Fitting a helical minibinder to archaeal SRP19

A protein surface rich in arginine and lysine poses a chemical problem: its charges are comfortable in water, and a partner that covers them must replace that water with suitable contacts while also fitting the nonpolar patches nearby. The target here, the archaeal signal recognition particle 19 kDa protein (SRP19), offered such a surface. All structures and outcomes described were computed, and none was measured.

Target sequence: MVRTRADHIVLWPSYFDTRKSRSEGRRTPKNQSIESPSAEEVHKAVKRLGFKATIDPSKSHPNAWWEKEGLVRVEKTISKAELISRVAAELKSTEGNRKLQ

Starting binder, 77 residues: MDIIEEYRMSANYLLKQVEEAHKNGESLDKLEDKQADLSDDVYDFYYLNEDDLSKEEKRRFHKIWRILRKIFDIINQ

In silico complex, binder last:
């Protein structure tokens, strides 16, 4: 199973997006997802949780190549599944304050 | 066997399963899960190793992406 480089985790905003199907990349239940998260919002959530991360705003998820969704690379200190869960919770907890910005 | 070829074979096998299930009017739900998992593994490998991949290796991944796109299109018709 370990076939990727194990020192970083890639997070796509689509992982957390209520408007995406699982086939389109969503990795969280819709009730633990938010509408149209940006790579910047994901990056901020990761940083608030205390992880070291970089953002690459120019990358496109292959299932949505026409969108410059961006990605976030996170230094791996916990499993990808656990990281996704914590980031989803963080995005959800701040959802009410984001909508107009 | 190199991992890029493993991904290509997995993608082709999944494409055949999706094409057959679609032709037979069968549910694609379990195949959608397989497509999502395989795509995630392939994209993770590519973007975590991108700087270490040769031009030829990147070309091989782009061919795999075309297979994954065909699968995506059938599932999401």
């Amino acid at each position: 199973m370990v076939r990727t480089r194990a020192d970083h985790i890639v997070l796509w905003p689509s992982y957390f997006d209520t408007r995406k199907s699982r086939s389109e990349g969503r990795r969280t239940p819709k009730n633990q997802s938010i509408e149209s998260p940006s790579a910047e919002e994901v990056h901020k959530a990761v940083k608030r949780l205390g992880f070291k991360a970089t953002i690459d705003p120019s990358k496109s998820h292959p299932n949505a190549w026409w969108e410059k969704e961006g990605l976030v690379r996170v230094e791996k200190t916990i499993s990808k599944a656990e990281l996704i869960s914590r980031v989803a919770a963080e995005l959800k907890s701040t959802e009410g304050n984001r909508k107009l910005q | 066997m190199d991992i890029i070829e493993e991904y290509r074979m997995s993608a082709n096998y999944l494409l055949k399963q999706v094409e057959e299930a679609h032709k037979n009017g069968e549910s694609l739900d379990k195949l959608e899960d397989k497509q999502a998992d395989l795509s995630d593994d392939v994209y993770d490998f590519y973007y975590l190793n991108e700087d270490d991949l040769s031009k030829e290796e990147k070309r091989r991944f782009h061919k795999i992406w075309r297979i994954l796109r065909k699968i995506f299109d059938i599932i999401n018709q």

The binder's second helix made most of the contacts, with help from the third. Its acidic residues faced the target's R22, R27, K59 and K80, while its Y43, Y47 and L48 lay against a patch that included the target's V10, W12, P62 and L71. All edits were to the binder, and each candidate was built on, and compared with, the best design so far.

The first candidate, Q35Y, was predicted to enhance affinity. On the second helix, glutamine had hydrogen bonded to the side chain and backbone of the target's S23. Tyrosine gave up those bonds but still lay against S23 and reached the target's N63 with a hydrogen bond. Its greater reach and broad ring may have outweighed the losses, which included a bond from binder D40 to target Y15. Q35Y was carried forward.

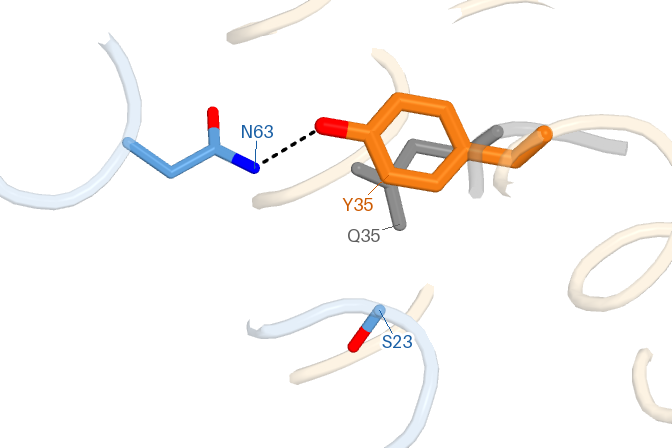
Q35Y beside target S23 and N63, with the old side chain gray, the new one orange and target residues blue. In every panel, a dashed line is a polar contact in that particular model; some don't hold up in repeat predictions, and the text doesn't count them.

The reading on N76H, in the third helix, was a large loss in predicted affinity. Histidine hydrogen bonded to the target's S23 just as asparagine had. Elsewhere, binder D40 regained its bond to target Y15, and binder Y47 lost touch with target L71. These small shifts did not explain so large a loss.

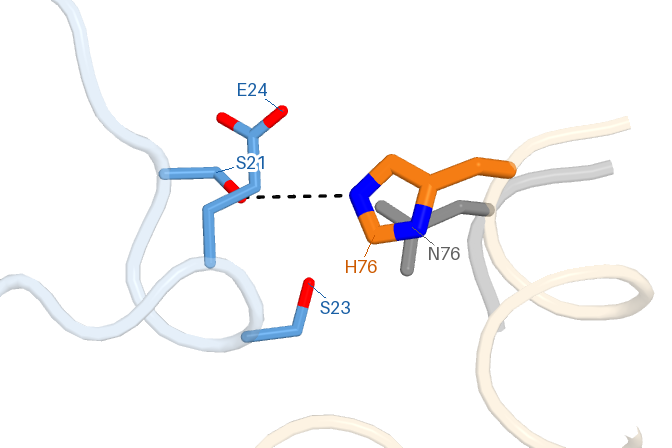
N76H with target S21, S23 and E24.

The modelled interaction of D40S/Y47S lost a great deal of strength, and the complex could not be placed with confidence. D40 had formed a salt bridge with the target's R27, and Y47 had covered its W12, P62 and L71. Serine offers neither a charge nor much nonpolar surface, so either edit could have been responsible.

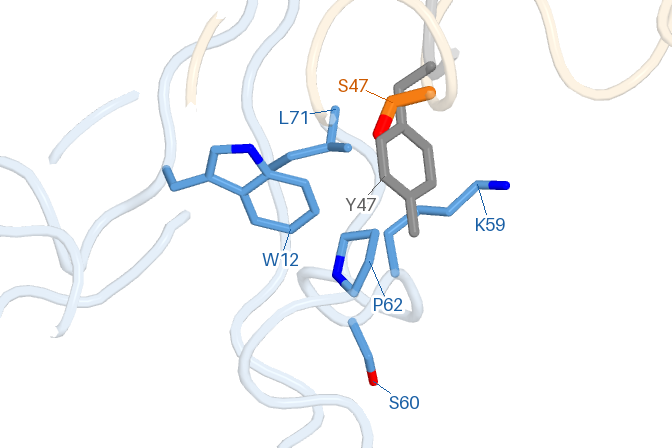
Y47S with target W12, K59, S60, P62 and L71.

F45M/E57R brought no real gain or loss in predicted binding and was not kept. Phenylalanine had rested on the target's R3, whereas methionine rested on T4. The charge reversal at 57, on the third helix, removed a salt bridge to R3. Binder D40 meanwhile picked up contacts with target Y15 and K80. Either these changes offset one another or the target's N-terminal segment mattered little.

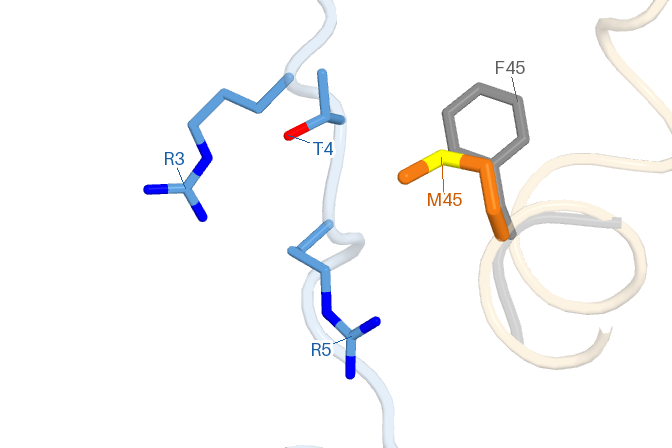
F45M with target R3, T4 and R5.

With E32R/D37P, predicted engagement was severely impaired, and no reliable binding arrangement emerged. E32 had hydrogen bonded to the target's S23, while D37 only grazed R22. Arginine brought positive charge toward a basic surface, and proline, lacking a backbone NH, tends to disrupt a helix. Both were plausible causes.

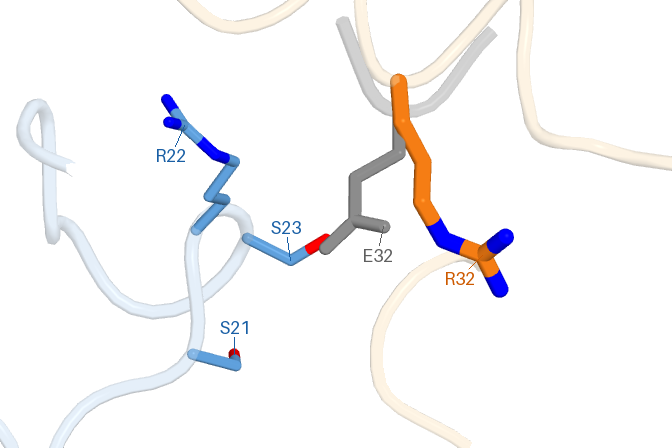
E32R with target S21, R22 and S23.

D40E/L48Y was predicted to reduce affinity sharply, leaving the binder's position uncertain. Glutamate kept the charge that had paired with the target's R27 but extended it by a methylene. Tyrosine put a large ring where leucine had fitted against the target's strand residues H8 and V10. This pair alone could not show which change was harmful.

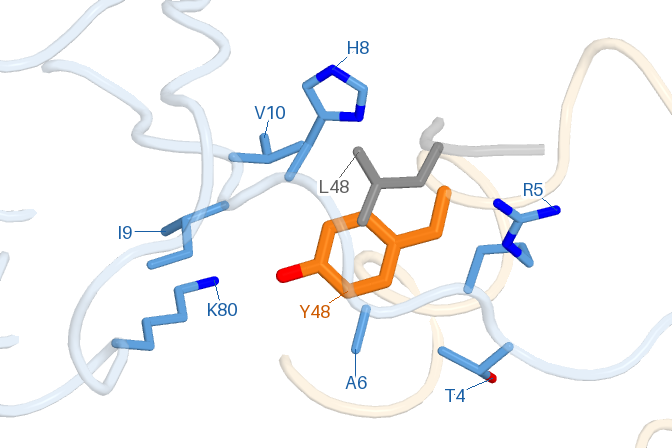
L48Y with target residues including H8, V10 and K80.

For A36V/E57D, the calculations suggested no real difference, and the edits were set aside. Alanine had only brushed the target's R22 and R27, and valine made fuller contact with both. The shorter acid at 57 lost the salt bridge to target R3. Added contact thus brought no net benefit in this pairing.

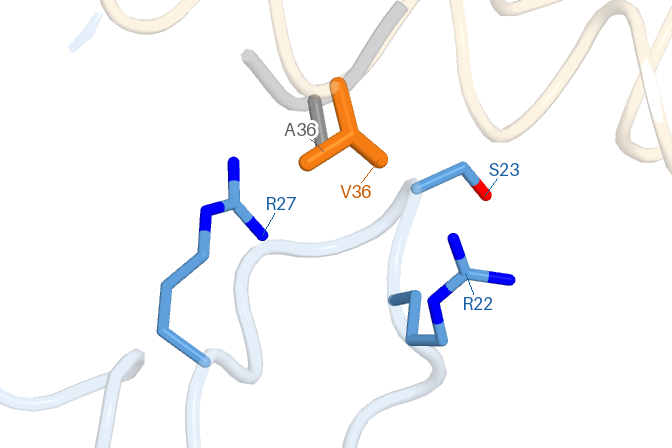
A36V with target R22, S23 and R27.

The interaction of D40N/N76Q was computed to be far weaker, with no dependable model of the complex. Asparagine kept the shape of D40 but removed the charge facing the target's R27. Glutamine lengthened the side chain that had bonded to target S23. Since position 76 had already proved sensitive, the lost charge could not take all the blame.

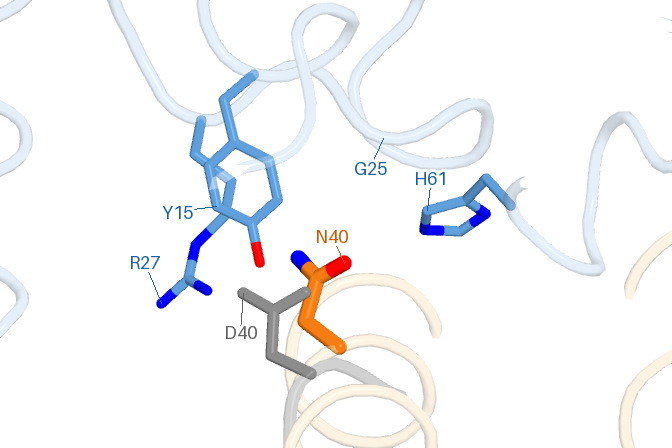
D40N with target Y15, G25, R27 and H61.

E32Q/E57S was predicted to bind worse and was dropped. Glutamine lay against the target's R22 and S23 without the hydrogen bonds that glutamate had made to S23. Serine at 57 lost the bridge to target R3, but that bridge had disappeared before without a net penalty, making E32Q the likelier cause.

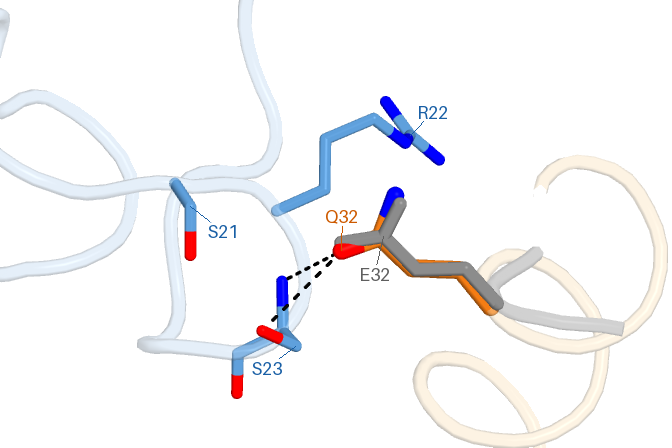
E32Q with target S21, R22 and S23.

When the binder took on K16L/D44S, its predicted engagement was enhanced. Position 16, on the first helix, had no lasting target contact before or after. Serine at 44 exchanged a salt bridge with the target's K80 for a hydrogen bond. Binder D37 gained a bridge to target R27, and binder D40 gained contacts with Y15. Removing an acid one turn from D40 may have eased repulsion, or leucine may have steadied the fold. Both edits were carried forward.

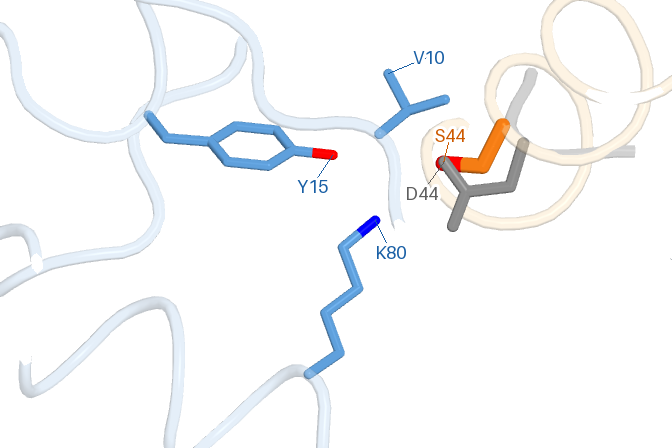
D44S with target V10, Y15 and K80.

The reversion Y35Q was predicted to reduce affinity. Glutamine recovered its hydrogen bonds to the target's S23, but the bond to N63 vanished, and binder E32 lost its bond to the S23 side chain. The two binder residues may have competed for that serine. Tyrosine stayed.

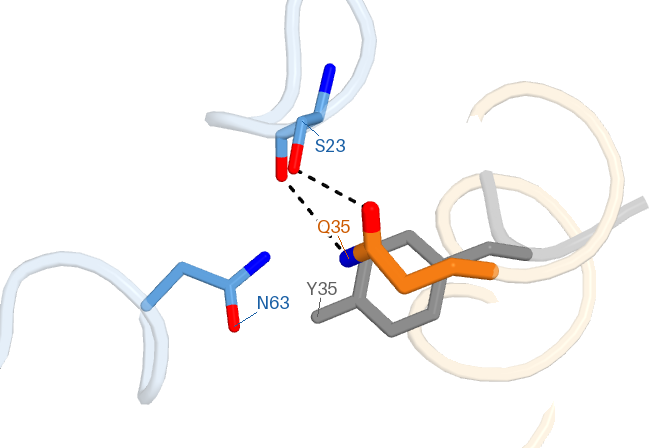
Y35Q with target S23 and N63.

The verdict on D40E/L48M was a large predicted loss, with no trustworthy placement of the binder. By then D40 bridged the target's R27 and K80 and hydrogen bonded to Y15, an arrangement that a longer acid might not reproduce. Methionine also replaced the branched leucine against target H8 and V10 with a more flexible chain. Their effects could not be separated.

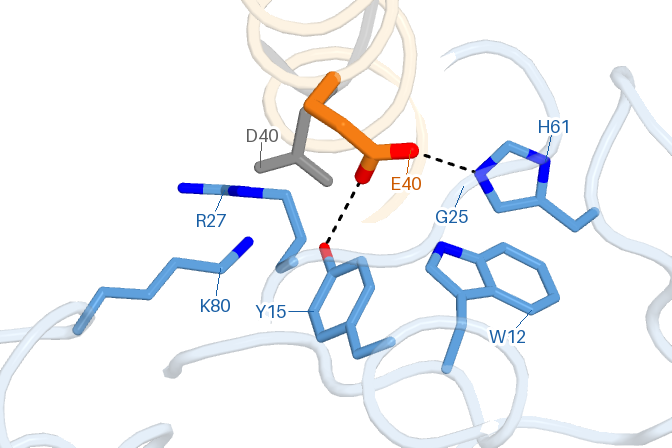
D40E with target W12, Y15, G25, R27, H61 and K80.

The modelled interaction of E32K/Y43W lost much of its strength. Lysine made no lasting contact where glutamate had bonded to the target's S23, and binder F72 also left that serine. Tryptophan kept tyrosine's contacts with target H61 and P62 and added N63. The charge reversal was a reasonable suspect, though the larger ring could also have contributed.

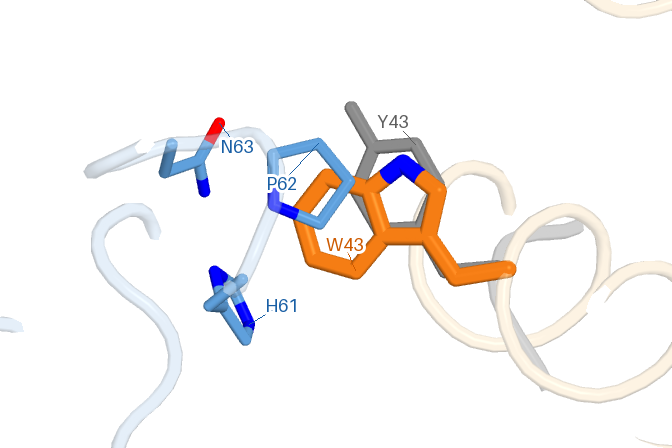
Y43W with target H61, P62 and N63.

E32Q/N49Q was predicted to bind far worse and was discarded. Glutamine at 32 again touched the target's S23 without hydrogen bonding. At 49, asparagine had bonded to the backbone of target R3 and rested on R5, while glutamine merely skimmed that segment. The bridge from binder D37 to target R27 also went, so contacts suffered at both ends of the second helix.

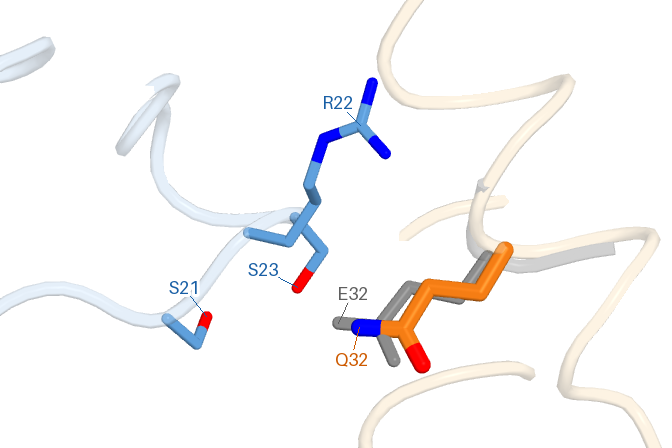
E32Q with target S21, R22 and S23.

With L48Y alone, predicted engagement was greatly impaired, and the complex could not be modelled confidently. Leucine had nestled against the target's H8 and V10, its backbone bonding to R5. Tyrosine was probably too bulky or the wrong shape for that space. This edit could therefore have accounted for the earlier D40E/L48Y result by itself.

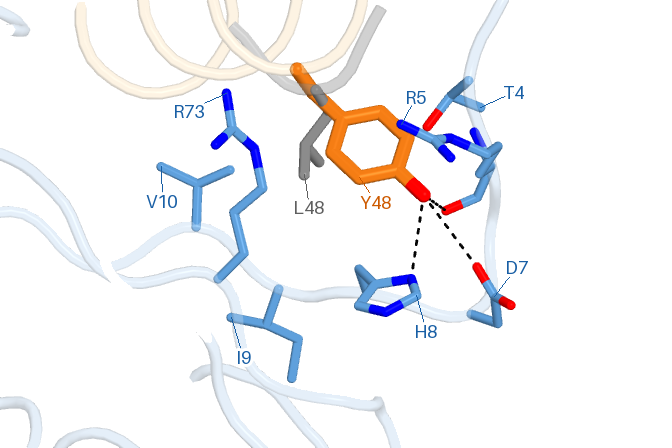
L48Y with target residues including R5, H8, V10 and R73.

Y43L/Y47I was predicted to enhance affinity. Leucine at 43 kept the target's H61 and P62 and added W12. Isoleucine at 47 kept W12, K59 and L71 and gained V10, while giving up P62 and a backbone hydrogen bond to R73. Binder Y35 and F72 both lost contact with target N63, so the benefit of Y35 might not have depended on that bond. The smaller aliphatic side chains perhaps fitted around W12 better than the rings had. Both were carried forward, sharing the credit.

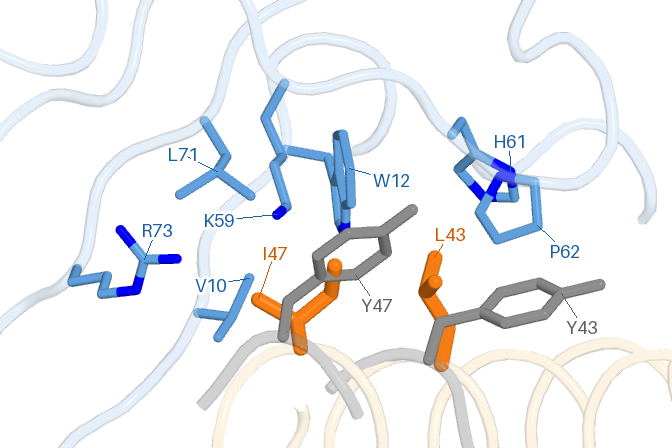
Y43L/Y47I with target V10, W12, K59, H61, P62, L71 and R73.

The reading on A36W was a steep fall in predicted affinity, with no convincing bound arrangement. Alanine had sat against the target's R22. Since valine had been tolerated here in a paired edit, the likely explanation was room for a small side chain but not for an indole ring.

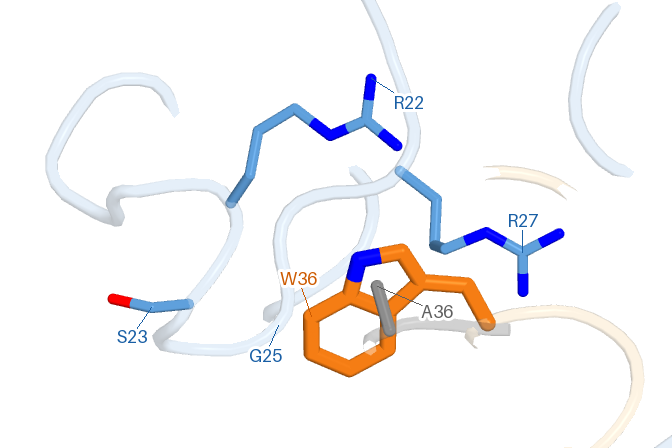
A36W with target R22, S23, G25 and R27.

The interaction of N49A/F72V was computed to weaken greatly. Alanine lost asparagine's contact with the target's T4. On the third helix, phenylalanine had covered target S23 and E24, whereas valine hardly reached S23. Binder I47 also lost target K59, and binder W65 lost P62. Trimming both side chains seemed to loosen the wider interface.

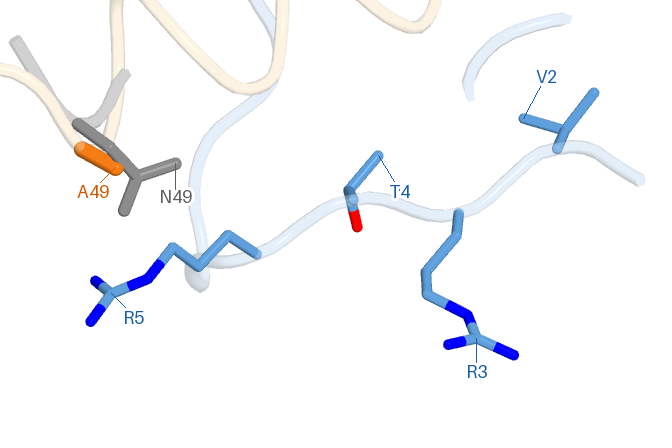
N49A with target V2, R3, T4 and R5.

The best design overall therefore carried K16L/Q35Y/Y43L/D44S/Y47I. It was predicted to bind far better than the starting design, with a confidently modelled interface.

Final binder: MDIIEEYRMSANYLLLQVEEAHKNGESLDKLEDKYADLSDDVLSFYILNEDDLSKEEKRRFHKIWRILRKIFDIINQ

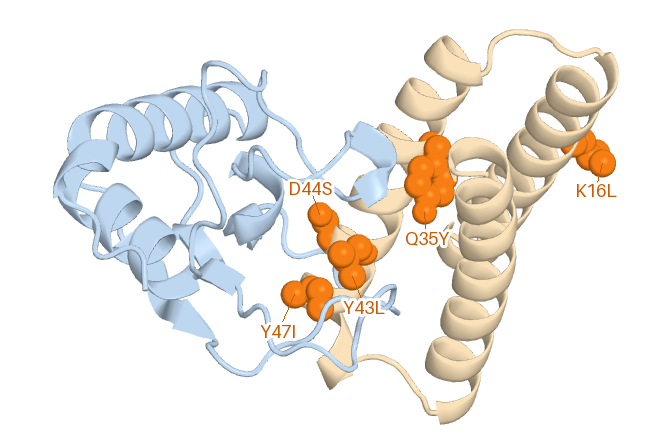
The final complex, with the target pale blue, the binder pale orange and side chains that differ from the start shown as orange spheres.

The predictions favored a binder whose second helix presented acids to the target's basic residues: D33 and D37 toward R22, D37 and D40 toward R27, and D40 toward K80 and the hydroxyl of Y15. A neutral serine served at 44 beside K80. Around the target's S23, they favored glutamate at 32, tyrosine at 35, phenylalanine at 72 and asparagine at 76. For the target's patch of H8, V10, W12, P62 and L71, they favored branched aliphatic side chains at 43, 47 and 48. Position 36 suited a small residue, and the salt bridge from 57 appeared dispensable.

The clearest things to avoid, each tested alone, were tryptophan at 36, tyrosine at 48, histidine at 76 and a return to glutamine at 35. Every candidate that altered E32, D40 or N49 also fared worse, although always with a second edit, so the predictions supported keeping those residues without establishing the contribution of each.